Antibody replacements against a bacterial TusA family protein

The target was a bacterial sulfurtransferase of the TusA family: MSSKDQTDSVKTAPSPSVEAATLVPDVRLDAGLSGCGELTLLIFQAMKQLAPGQTLEVLAYDLAASVDIPAWCRQTRNSLLITDLATRPQRFVIQKQR

The starting antibody Fv, numbered sequentially along each chain, was: VH: QVQLQQSRAELARPGASVKMSCKASGYTFDIYLIQWVKQRPGQALEWIGYILNVGDFTKNNQKFKDKATLTADKSSSTAYMQLSSLTSDDSAVYYCARHYSSDLYWGQGTTLTVSS VL: DIVLTQSPAILSVTPGDSVSLSCRASQSIRSFLHWYQQRSHESPRLLITYASTLQSGIPSRFSGNGSGTDFTLNINSVETEDFGMYFCQQSSSYPLTFGGGTKLEIK

Predicted starting complex, target first:
């Protein structure tokens, strides 16, 4: 019985070392060496490829992404599900709401 | 494993148009940028613009706004650049490049010769 | 447009020498400066991103430093395969621009 099929209805937000809820994104964007002003434009264009409820993974090399992407998600009312600032490039997962 | 294969060398007359291609393989991302760069013999690189591989968003260097038109076909993983109203100044090697991970992968270049 | 000025235009050295190549921006580009090598008749090769990040597969004798407007590419103990052109490129603002290059040649 090595299955990880646990019904964790009470599970809180993942702690740093927990991988119990692995998210597989529907679409992946590599933003390249784009500066911060371009990053949100690229995310906007990529989101056009998604249906509501689908997820976009964004790899961002500009360190300002840690400020710009959360702000963009709030302004556009899209959900920021994952923020991984410890990796290079930084990794973000956004869920399209509408 | 990422590769960019560019179309063959072109020879053209002044005033003509040419369309060159850049086919990406080794794909690991659904949406990425294809950059286009010009290099005349013995000269520095000039950035022409980029296009998203999904074909409907570009950013162009104003210097090339009326010279180069960028398009892409996601289904064939191919980006295109059309150069119009050719002059001898358009004789150069043209590169496409793609970001992958923290690296930039280059095509082998397409040489354009515009004979006067 | 942001102008990148590289110096010297030509640097003649003997293998084993250590060299520094300069790139100066006409305005602050923070650390959005990248270095390329181009050998004769080849496509450019990315060496350094964001002023100081060494790319995978690039020998550790290459290093970069700087921020703002002044940037340096260092080659410690030049090897024969290092001769060729070196370009800096900025991605701080559009249009993206390249420096005029430094030719590293054998003395």
């Amino acid at each position: 019985m090595s299955s990880k099929d646990q019904t964790d209805s009470v599970k809180t937000a993942p702690s740093p070392s927990v991988e119990a809820a692995t998210l597989v994104p529907d679409v992946r964007l590599d933003a390249g060496l784009s500066g911060c002003g371009e990053l949100t434009l690229l995310i906007f264009q990529a989101m056009k490829q998604l249906a509501p409820g689908q997820t976009l993974e964004v790899l961002a090399y500009d360190l300002a992404a840690s400020v710009d992407i959360p702000a963009w998600c709030r302004q556009t009312r899209n959900s920021l599900l994952i923020t991984d600032l410890a990796t290079r490039p930084q990794r973000f997962v956004i869920q399209k709401q509408r | 494993q990422v590769q960019l294969q560019q179309s063959r060398a072109e020879l053209a007359r002044p005033g003509a148009s040419v369309k060159m291609s850049c086919k990406a393989s080794g794909y690991t991302f659904d949406i990425y940028l294809i950059q286009w760069v010009k290099q005349r013999p013995g000269q520095a690189l000039e950035w022409i613009g980029y296009i998203l591989n999904v074909g409907d968003f570009t950013k162009n260097n104003q210097k090339f706004k009326d010279k180069a038109t960028l398009t892409a076909d996601k289904s064939s993983s191919t980006a295109y650049m059309q150069l119009s109203s050719l002059t001898s100044d358009d004789s150069a090697v043209y590169y496409c490049a793609r970001h992958y991970s923290s690296d930039l992968y280059w095509g082998q270049g397409t040489t354009l010769t515009v004979s006067s | 447009d942001i102008v990148l000025t590289q110096s010297p235009a030509i640097l003649s050295v003997t293998p084993g020498d250590s060299v520094s190549l300069s790139c100066r921006a006409s305005q602050s580009i923070r650390s959005f400066l990248h270095w390329y090598q181009q050998r004769s008749h080849e496509s450019p090769r990315l060496l350094i991103t964001y002023a100081s990040t060494l790319q995978s597969g690039i020998p550790s004798r290459f290093s970069g430093n700087g921020s703002g407007t002044d940037f340096t590419l260092n080659i410690n103990s030049v090897e024969t395969e290092d001769f060729g052109m070196y370009f800096c490129q900025q991605s701080s603002s559009y249009p993206l621009t390249f420096g005029g290059g430094t030719k590293l040649e054998i003395k």

All structures and outcomes here were computed, with a modelled interface score rather than an experiment deciding each comparison.

The first design changed VH aspartate 30 to asparagine and VH serine 102 to threonine. Asp30 had touched target Val27 and hydrogen-bonded to the Arg28 backbone, while Ser102 lay against target Tyr61 with a backbone hydrogen bond. Predicted affinity held level, and the parent sequence stayed. Both bonds survived, which probably explained the tolerance.

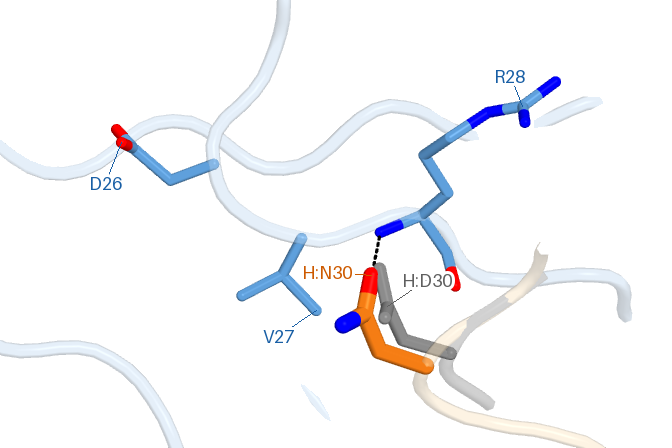
VH aspartate 30 to asparagine beside target Asp26, Val27 and Arg28, with the old side chain gray, the new one orange and the target blue. Dashes in these pictures mark polar contacts in a single prediction; the discussion ignores those that don't recur across predictions.

Next came VH isoleucine 31 to valine alone. This CDR-H1 residue nestled among target Val27, Leu29, Ala46 and Gln49. The calculation had no preference, and isoleucine remained. Valine no longer reached Val27 or Gln49, but it kept the backbone bonds to target Arg28 and Asp30, perhaps the more important contribution.

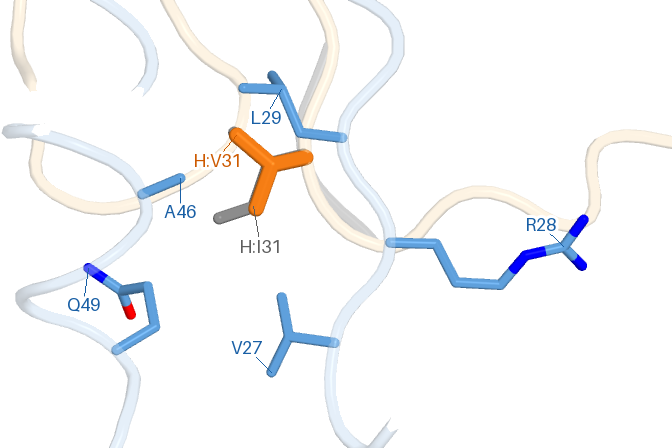
VH isoleucine 31 to valine, with target Val27, Arg28, Leu29, Ala46 and Gln49.

That replacement was then combined with VH lysine 59 to tyrosine and VH serine 101 to glutamine. Lys59 had formed a salt bridge with target Glu38, and Ser101 had backbone bonds to target Asp30 and Tyr61. This design was far inferior by the score and gave no reliable complex. Since valine alone was tolerated, suspicion fell on the lost charge or the longer glutamine.

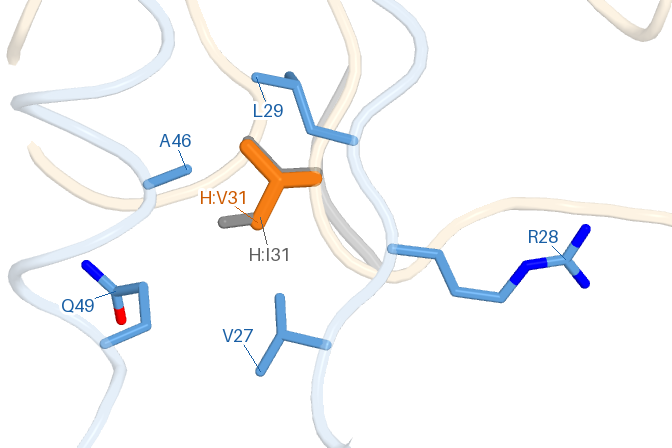
VH isoleucine 31 to valine amid target Val27, Arg28, Leu29, Ala46 and Gln49.

Another design paired VH leucine 52 to arginine with VH serine 102 to glycine, beside target Tyr61. Leu52, in CDR-H2, had rested on the target's helical Leu42 and Gln45. The calculation strongly disfavored the pair and could not place the antibody with confidence. A long, charged side chain may have suited the Leu42 surface poorly, though it was not tested alone.

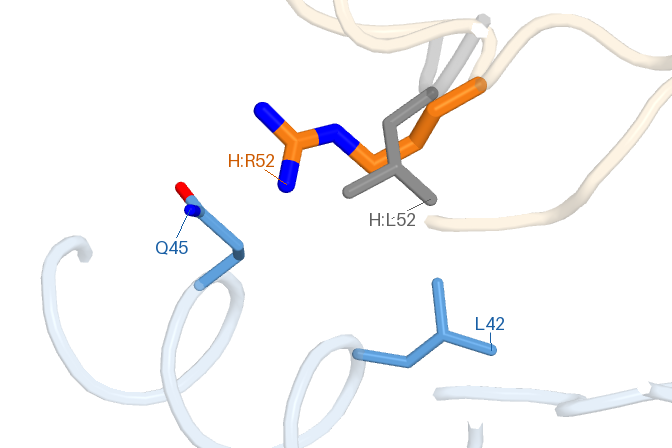
VH leucine 52 to arginine, with target Leu42 and Gln45.

In CDR-L1, VL phenylalanine 32 to tyrosine altered a ring lying against target Gly35 and Asp62. Predicted affinity rose, and this became the parent sequence. Tyrosine touched target Cys36 and hydrogen-bonded to Asp62, while VL Ser91 gained a backbone bond to Cys36. The hydroxyl likely gave the carboxylate a partner without sacrificing aromatic packing.

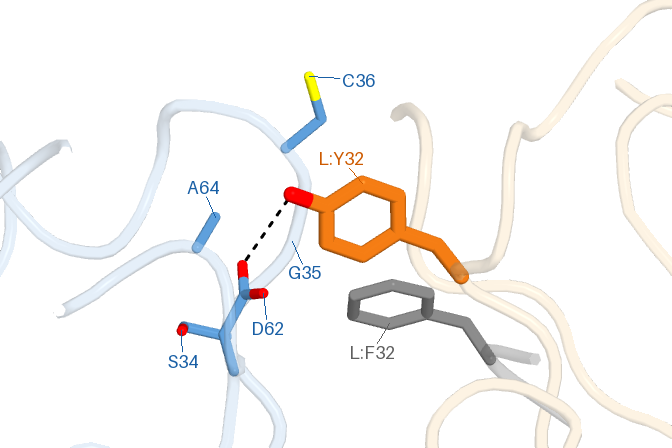
VL phenylalanine 32 to tyrosine, with target Ser34, Gly35, Cys36, Asp62 and Ala64.

VH leucine 52 to isoleucine followed, at a position now touching only target Gln45. The score was essentially unchanged, so leucine stayed. Isoleucine made the same contact, suggesting that either branching pattern fitted.

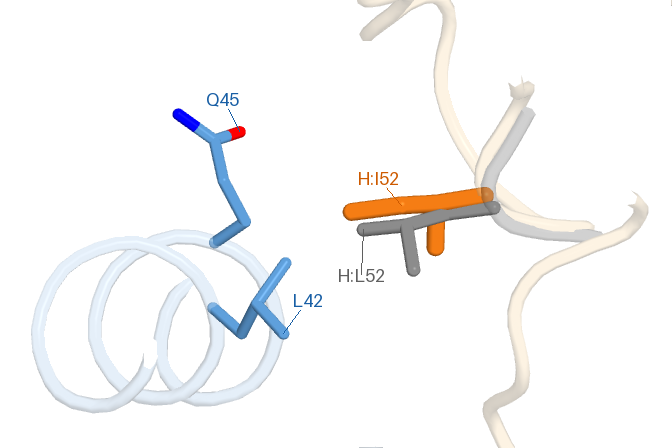
VH leucine 52 to isoleucine, with target Leu42 and Gln45.

VH phenylalanine 29 to arginine removed a ring that had covered target Arg28, Leu29, Asp30 and Leu59. The design was superior by the score and was carried forward. Arginine gave up that packing and bonded to the backbone of target Pro25, while VH His99 gained a bond to the target's Leu33 backbone. The benefit may have come from a resettling of the interface.

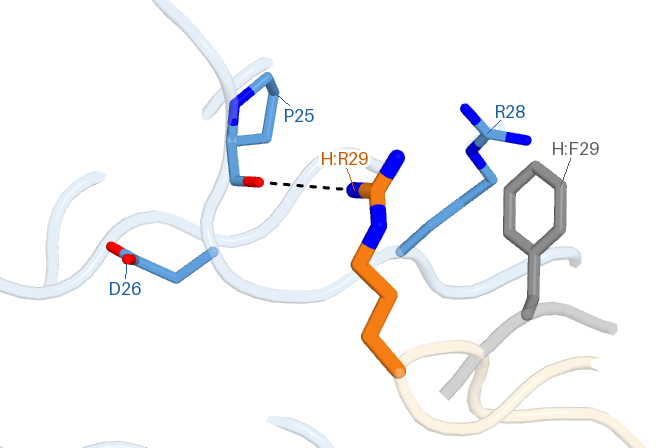
VH phenylalanine 29 to arginine near target Pro25, Asp26 and Arg28, with the old binder laid onto the new pose.

The next design changed VH arginine 29 to glycine, VL histidine 34 to isoleucine and VL tyrosine 50 to tryptophan. Arg29 had held target Pro25, both VL residues touched target Leu33, and Tyr50 also met Tyr61, Asp62 and Leu63. Predicted affinity fell sharply, with no dependable binding geometry. Reshaping the pocket around target Leu33 was a plausible cause, but glycine could also have loosened CDR-H1.

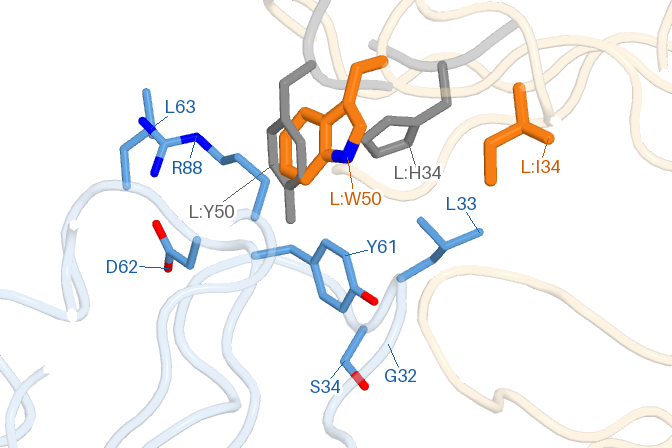
VL tyrosine 50 to tryptophan and histidine 34 to isoleucine, with target Gly32, Leu33, Ser34, Tyr61, Asp62, Leu63 and Arg88.

VH tyrosine 32 to leucine, at a residue grazing target Asp30, came with VH serine 102 to alanine, beside target Tyr61. The calculation was indifferent, and neither was kept. Leucine made no lasting contact, and alanine preserved the backbone bond to Tyr61, so the serine hydroxyl appeared dispensable.

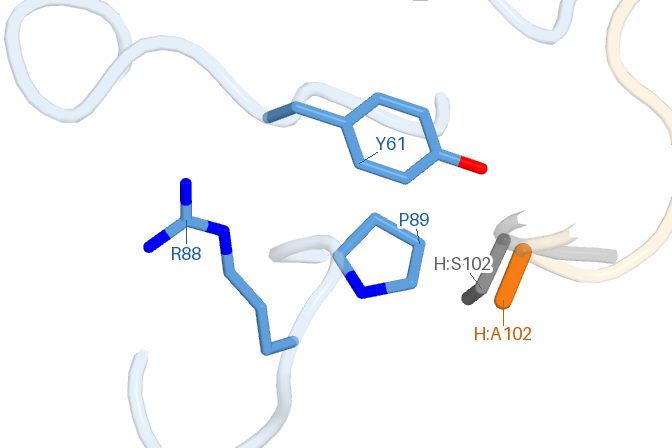
VH serine 102 to alanine, with target Tyr61, Arg88 and Pro89.

Back in CDR-H2, VH leucine 52 to proline was joined by VH phenylalanine 57 to tyrosine. Together the old residues had covered target Leu41, Leu42 and Gln45. The result was far inferior by the score, and its placement was uncertain. Proline, which restricts the backbone and cannot donate a hydrogen bond, may have distorted the loop.

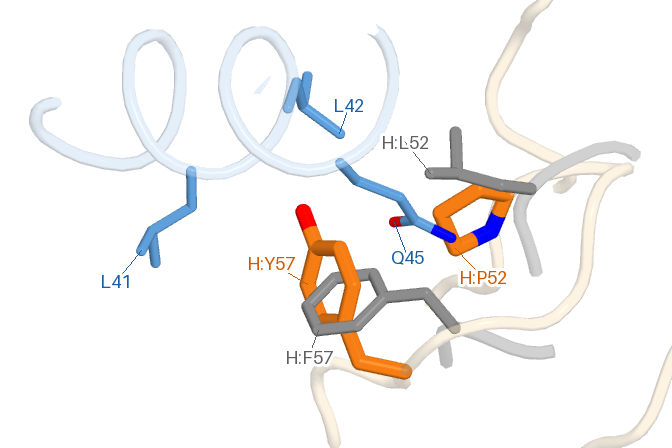
VH phenylalanine 57 to tyrosine and leucine 52 to proline, with target Leu41, Leu42 and Gln45.

VH lysine 59 to arginine changed the salt-bridge partner of target Glu38. Predicted affinity barely moved, and lysine remained. Arginine formed the bridge too, so either positive group seemed adequate.

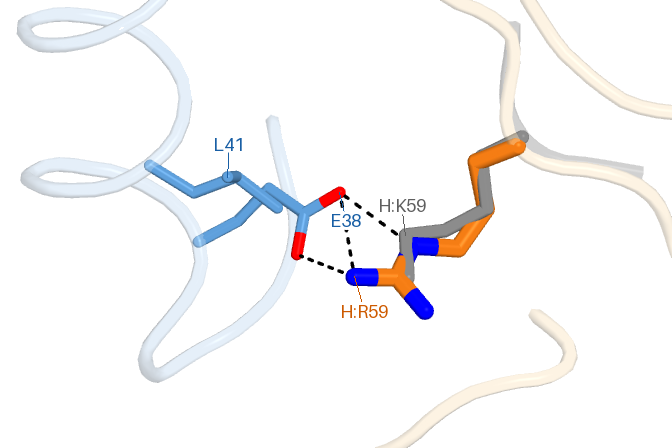
VH lysine 59 to arginine, with target Glu38 and Leu41.

VH serine 102 to asparagine, by target Tyr61, was tried with VL serine 92 to asparagine, which brushed target Cys36. The score matched that of the parent sequence, which stood. Asn102 kept the backbone bond and added packing on target Tyr61 and Pro89, while Asn92 stayed peripheral. The extra contact apparently bought little.

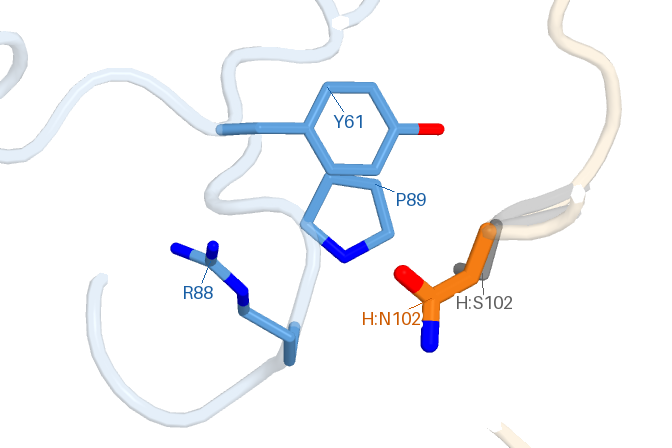
VH serine 102 to asparagine, with target Tyr61, Arg88 and Pro89.

A further design changed VH aspartate 30 to threonine, serine 102 to glycine and aspartate 103 to asparagine. Asp30 had touched target Arg28, Ser102 bonded to target Tyr61, and Asp103 had no consistent partner. The calculation favored it, making it the parent sequence. Those contacts persisted, and VL Tyr94 gained a hydrogen bond to target Glu38 as the VH Lys59 bridge disappeared. Shedding negative charge near an acidic surface may have helped, but no replacement could be credited individually.

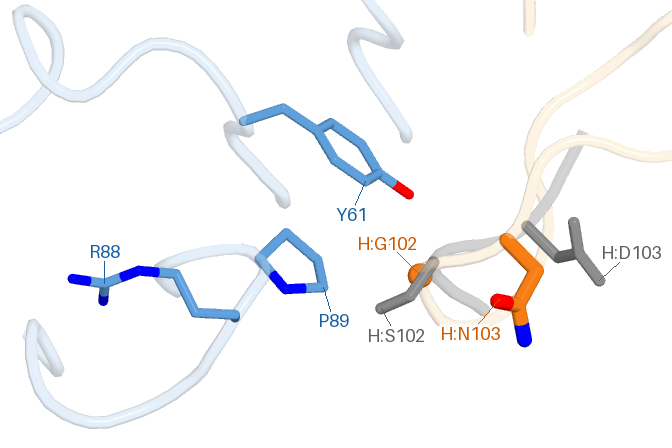
VH serine 102 to glycine and aspartate 103 to asparagine, with target Tyr61, Arg88 and Pro89.

Then came VH isoleucine 31 to tryptophan, VH glycine 102 to tryptophan and VL tyrosine 50 to leucine. Ile31 had sat among target Val27, Leu29, Ala46 and Gln49, Gly102 bonded to Tyr61, and Tyr50 spanned target Leu33, Ser34, Tyr61 and Asp62. Predicted affinity fell. Trp31 reached target Leu50 and Trp102 reached Arg88 and Pro89, but the Tyr61 bond at 102 vanished and VL Leu50 only skimmed Tyr61. The added bulk probably failed to repay the weaker hold on the target's loops.

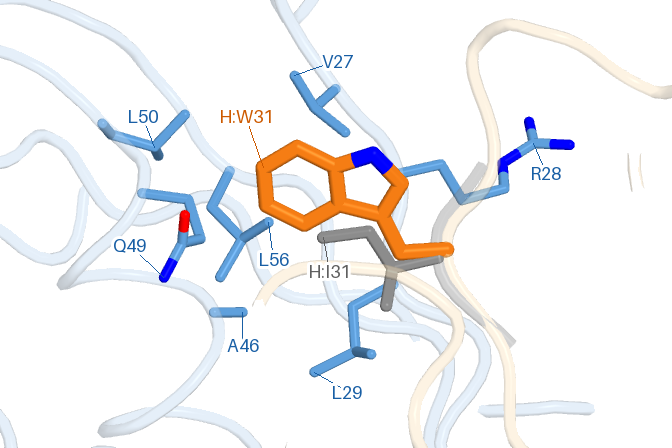
VH isoleucine 31 to tryptophan, with target Val27, Arg28, Leu29, Ala46, Gln49, Leu50 and Leu56.

VH isoleucine 34 to methionine and VH tyrosine 100 to asparagine involved one residue without regular target contact and another just grazing target Asp30. This design was superior by the score and became the parent sequence. Neither new residue engaged much, but VH Ser101 gained bonds to target Arg28 and Asp30, and the Lys59 bridge returned. The effect was probably indirect, through loop positioning.

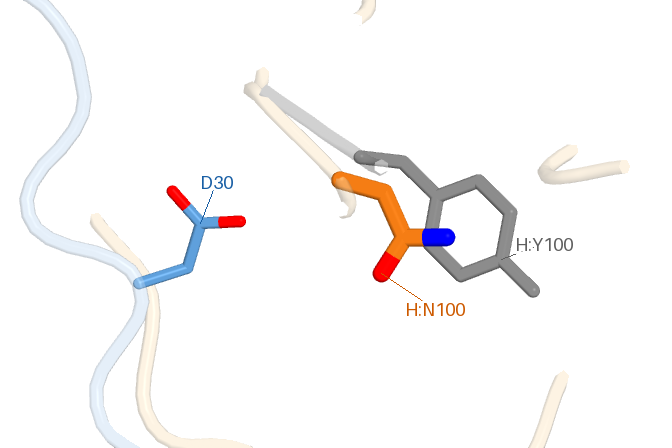
VH tyrosine 100 to asparagine, with target Asp30.

VH isoleucine 31 to valine, in the patch around target Leu29, was revisited alongside VL tyrosine 32 to lysine. Tyr32 had touched target Cys36, Asp62 and Leu63 and hydrogen-bonded to Asp62. The calculation disfavored the combination. Valine again lost Val27 and Gln49, while lysine bridged to Asp62 but lost the ring's packing. Given the earlier tolerance of valine, charge seemed a poor substitute for that ring.

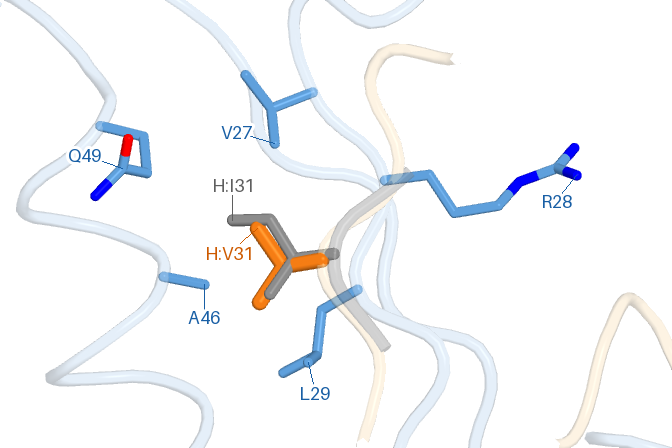
VH isoleucine 31 to valine among target Val27, Arg28, Leu29, Ala46 and Gln49.

VH phenylalanine 57 to tyrosine was then tried alone, on the ring touching target Leu41 and Gln45. Predicted affinity was about the same, and phenylalanine stayed. Tyr57 gained a hydrogen bond to target Glu38 while VH Tyr50 lost its own, apparently an even trade. This pointed toward proline as the problem in the earlier pair.

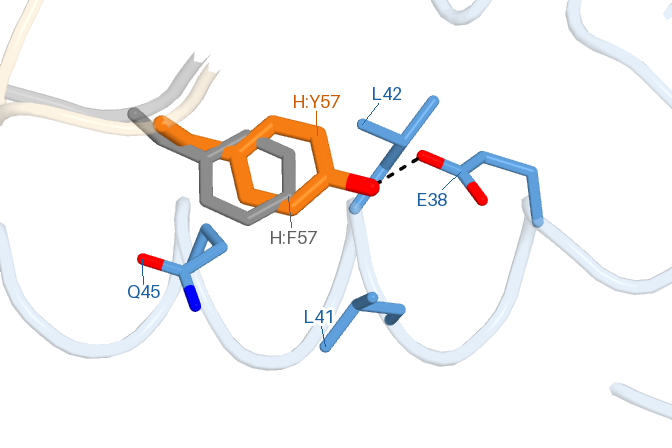
VH phenylalanine 57 to tyrosine, with target Glu38, Leu41, Leu42 and Gln45.

The best design overall carried VL Tyr32 and VH Arg29, Thr30, Met34, Asn100, Gly102 and Asn103. It was far superior to the start by the score, with a confidently predicted interface.

Its sequence was: VH: QVQLQQSRAELARPGASVKMSCKASGYTRTIYLMQWVKQRPGQALEWIGYILNVGDFTKNNQKFKDKATLTADKSSSTAYMQLSSLTSDDSAVYYCARHNSGNLYWGQGTTLTVSS VL: DIVLTQSPAILSVTPGDSVSLSCRASQSIRSYLHWYQQRSHESPRLLITYASTLQSGIPSRFSGNGSGTDFTLNINSVETEDFGMYFCQQSSSYPLTFGGGTKLEIK

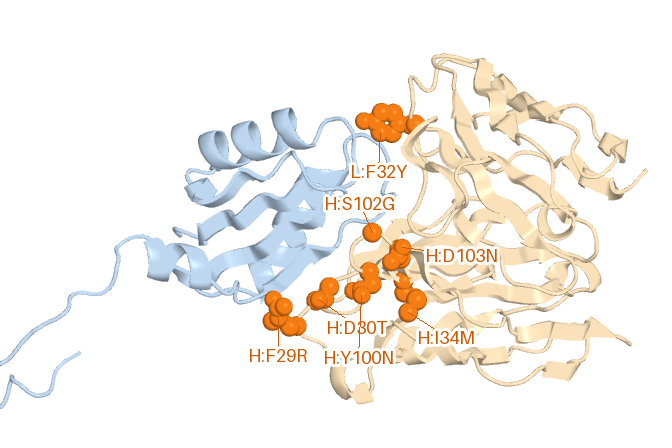
The whole final complex, with the target pale blue, the binder pale orange and the side chains that differ from the start as orange spheres.

Taken together, the predictions favored a binder that enclosed target Leu33 with VH His99 and VL His34, Leu46, Thr49 and Tyr50, and that offered target Asp62 a hydrogen-bonding aromatic ring at VL 32. They favored an aliphatic residue at VH 31, with backbone bonds to target Arg28 and Asp30, and arginine over phenylalanine at VH 29. The target's helical face suited leucine or isoleucine at VH 52 and an aromatic at VH 57, while Glu38 took a positive residue at VH 59 and nearby tyrosine hydroxyls. At VH 102, small or modest side chains preserved the backbone bond to Tyr61.

The calculation disfavored designs with arginine or proline at VH 52, tyrosine at VH 59 together with glutamine at VH 101, tryptophans at VH 31 and 102, or loss of tyrosine at VL 32 or 50. Each of these came with other replacements, so they were cautions rather than isolated causes.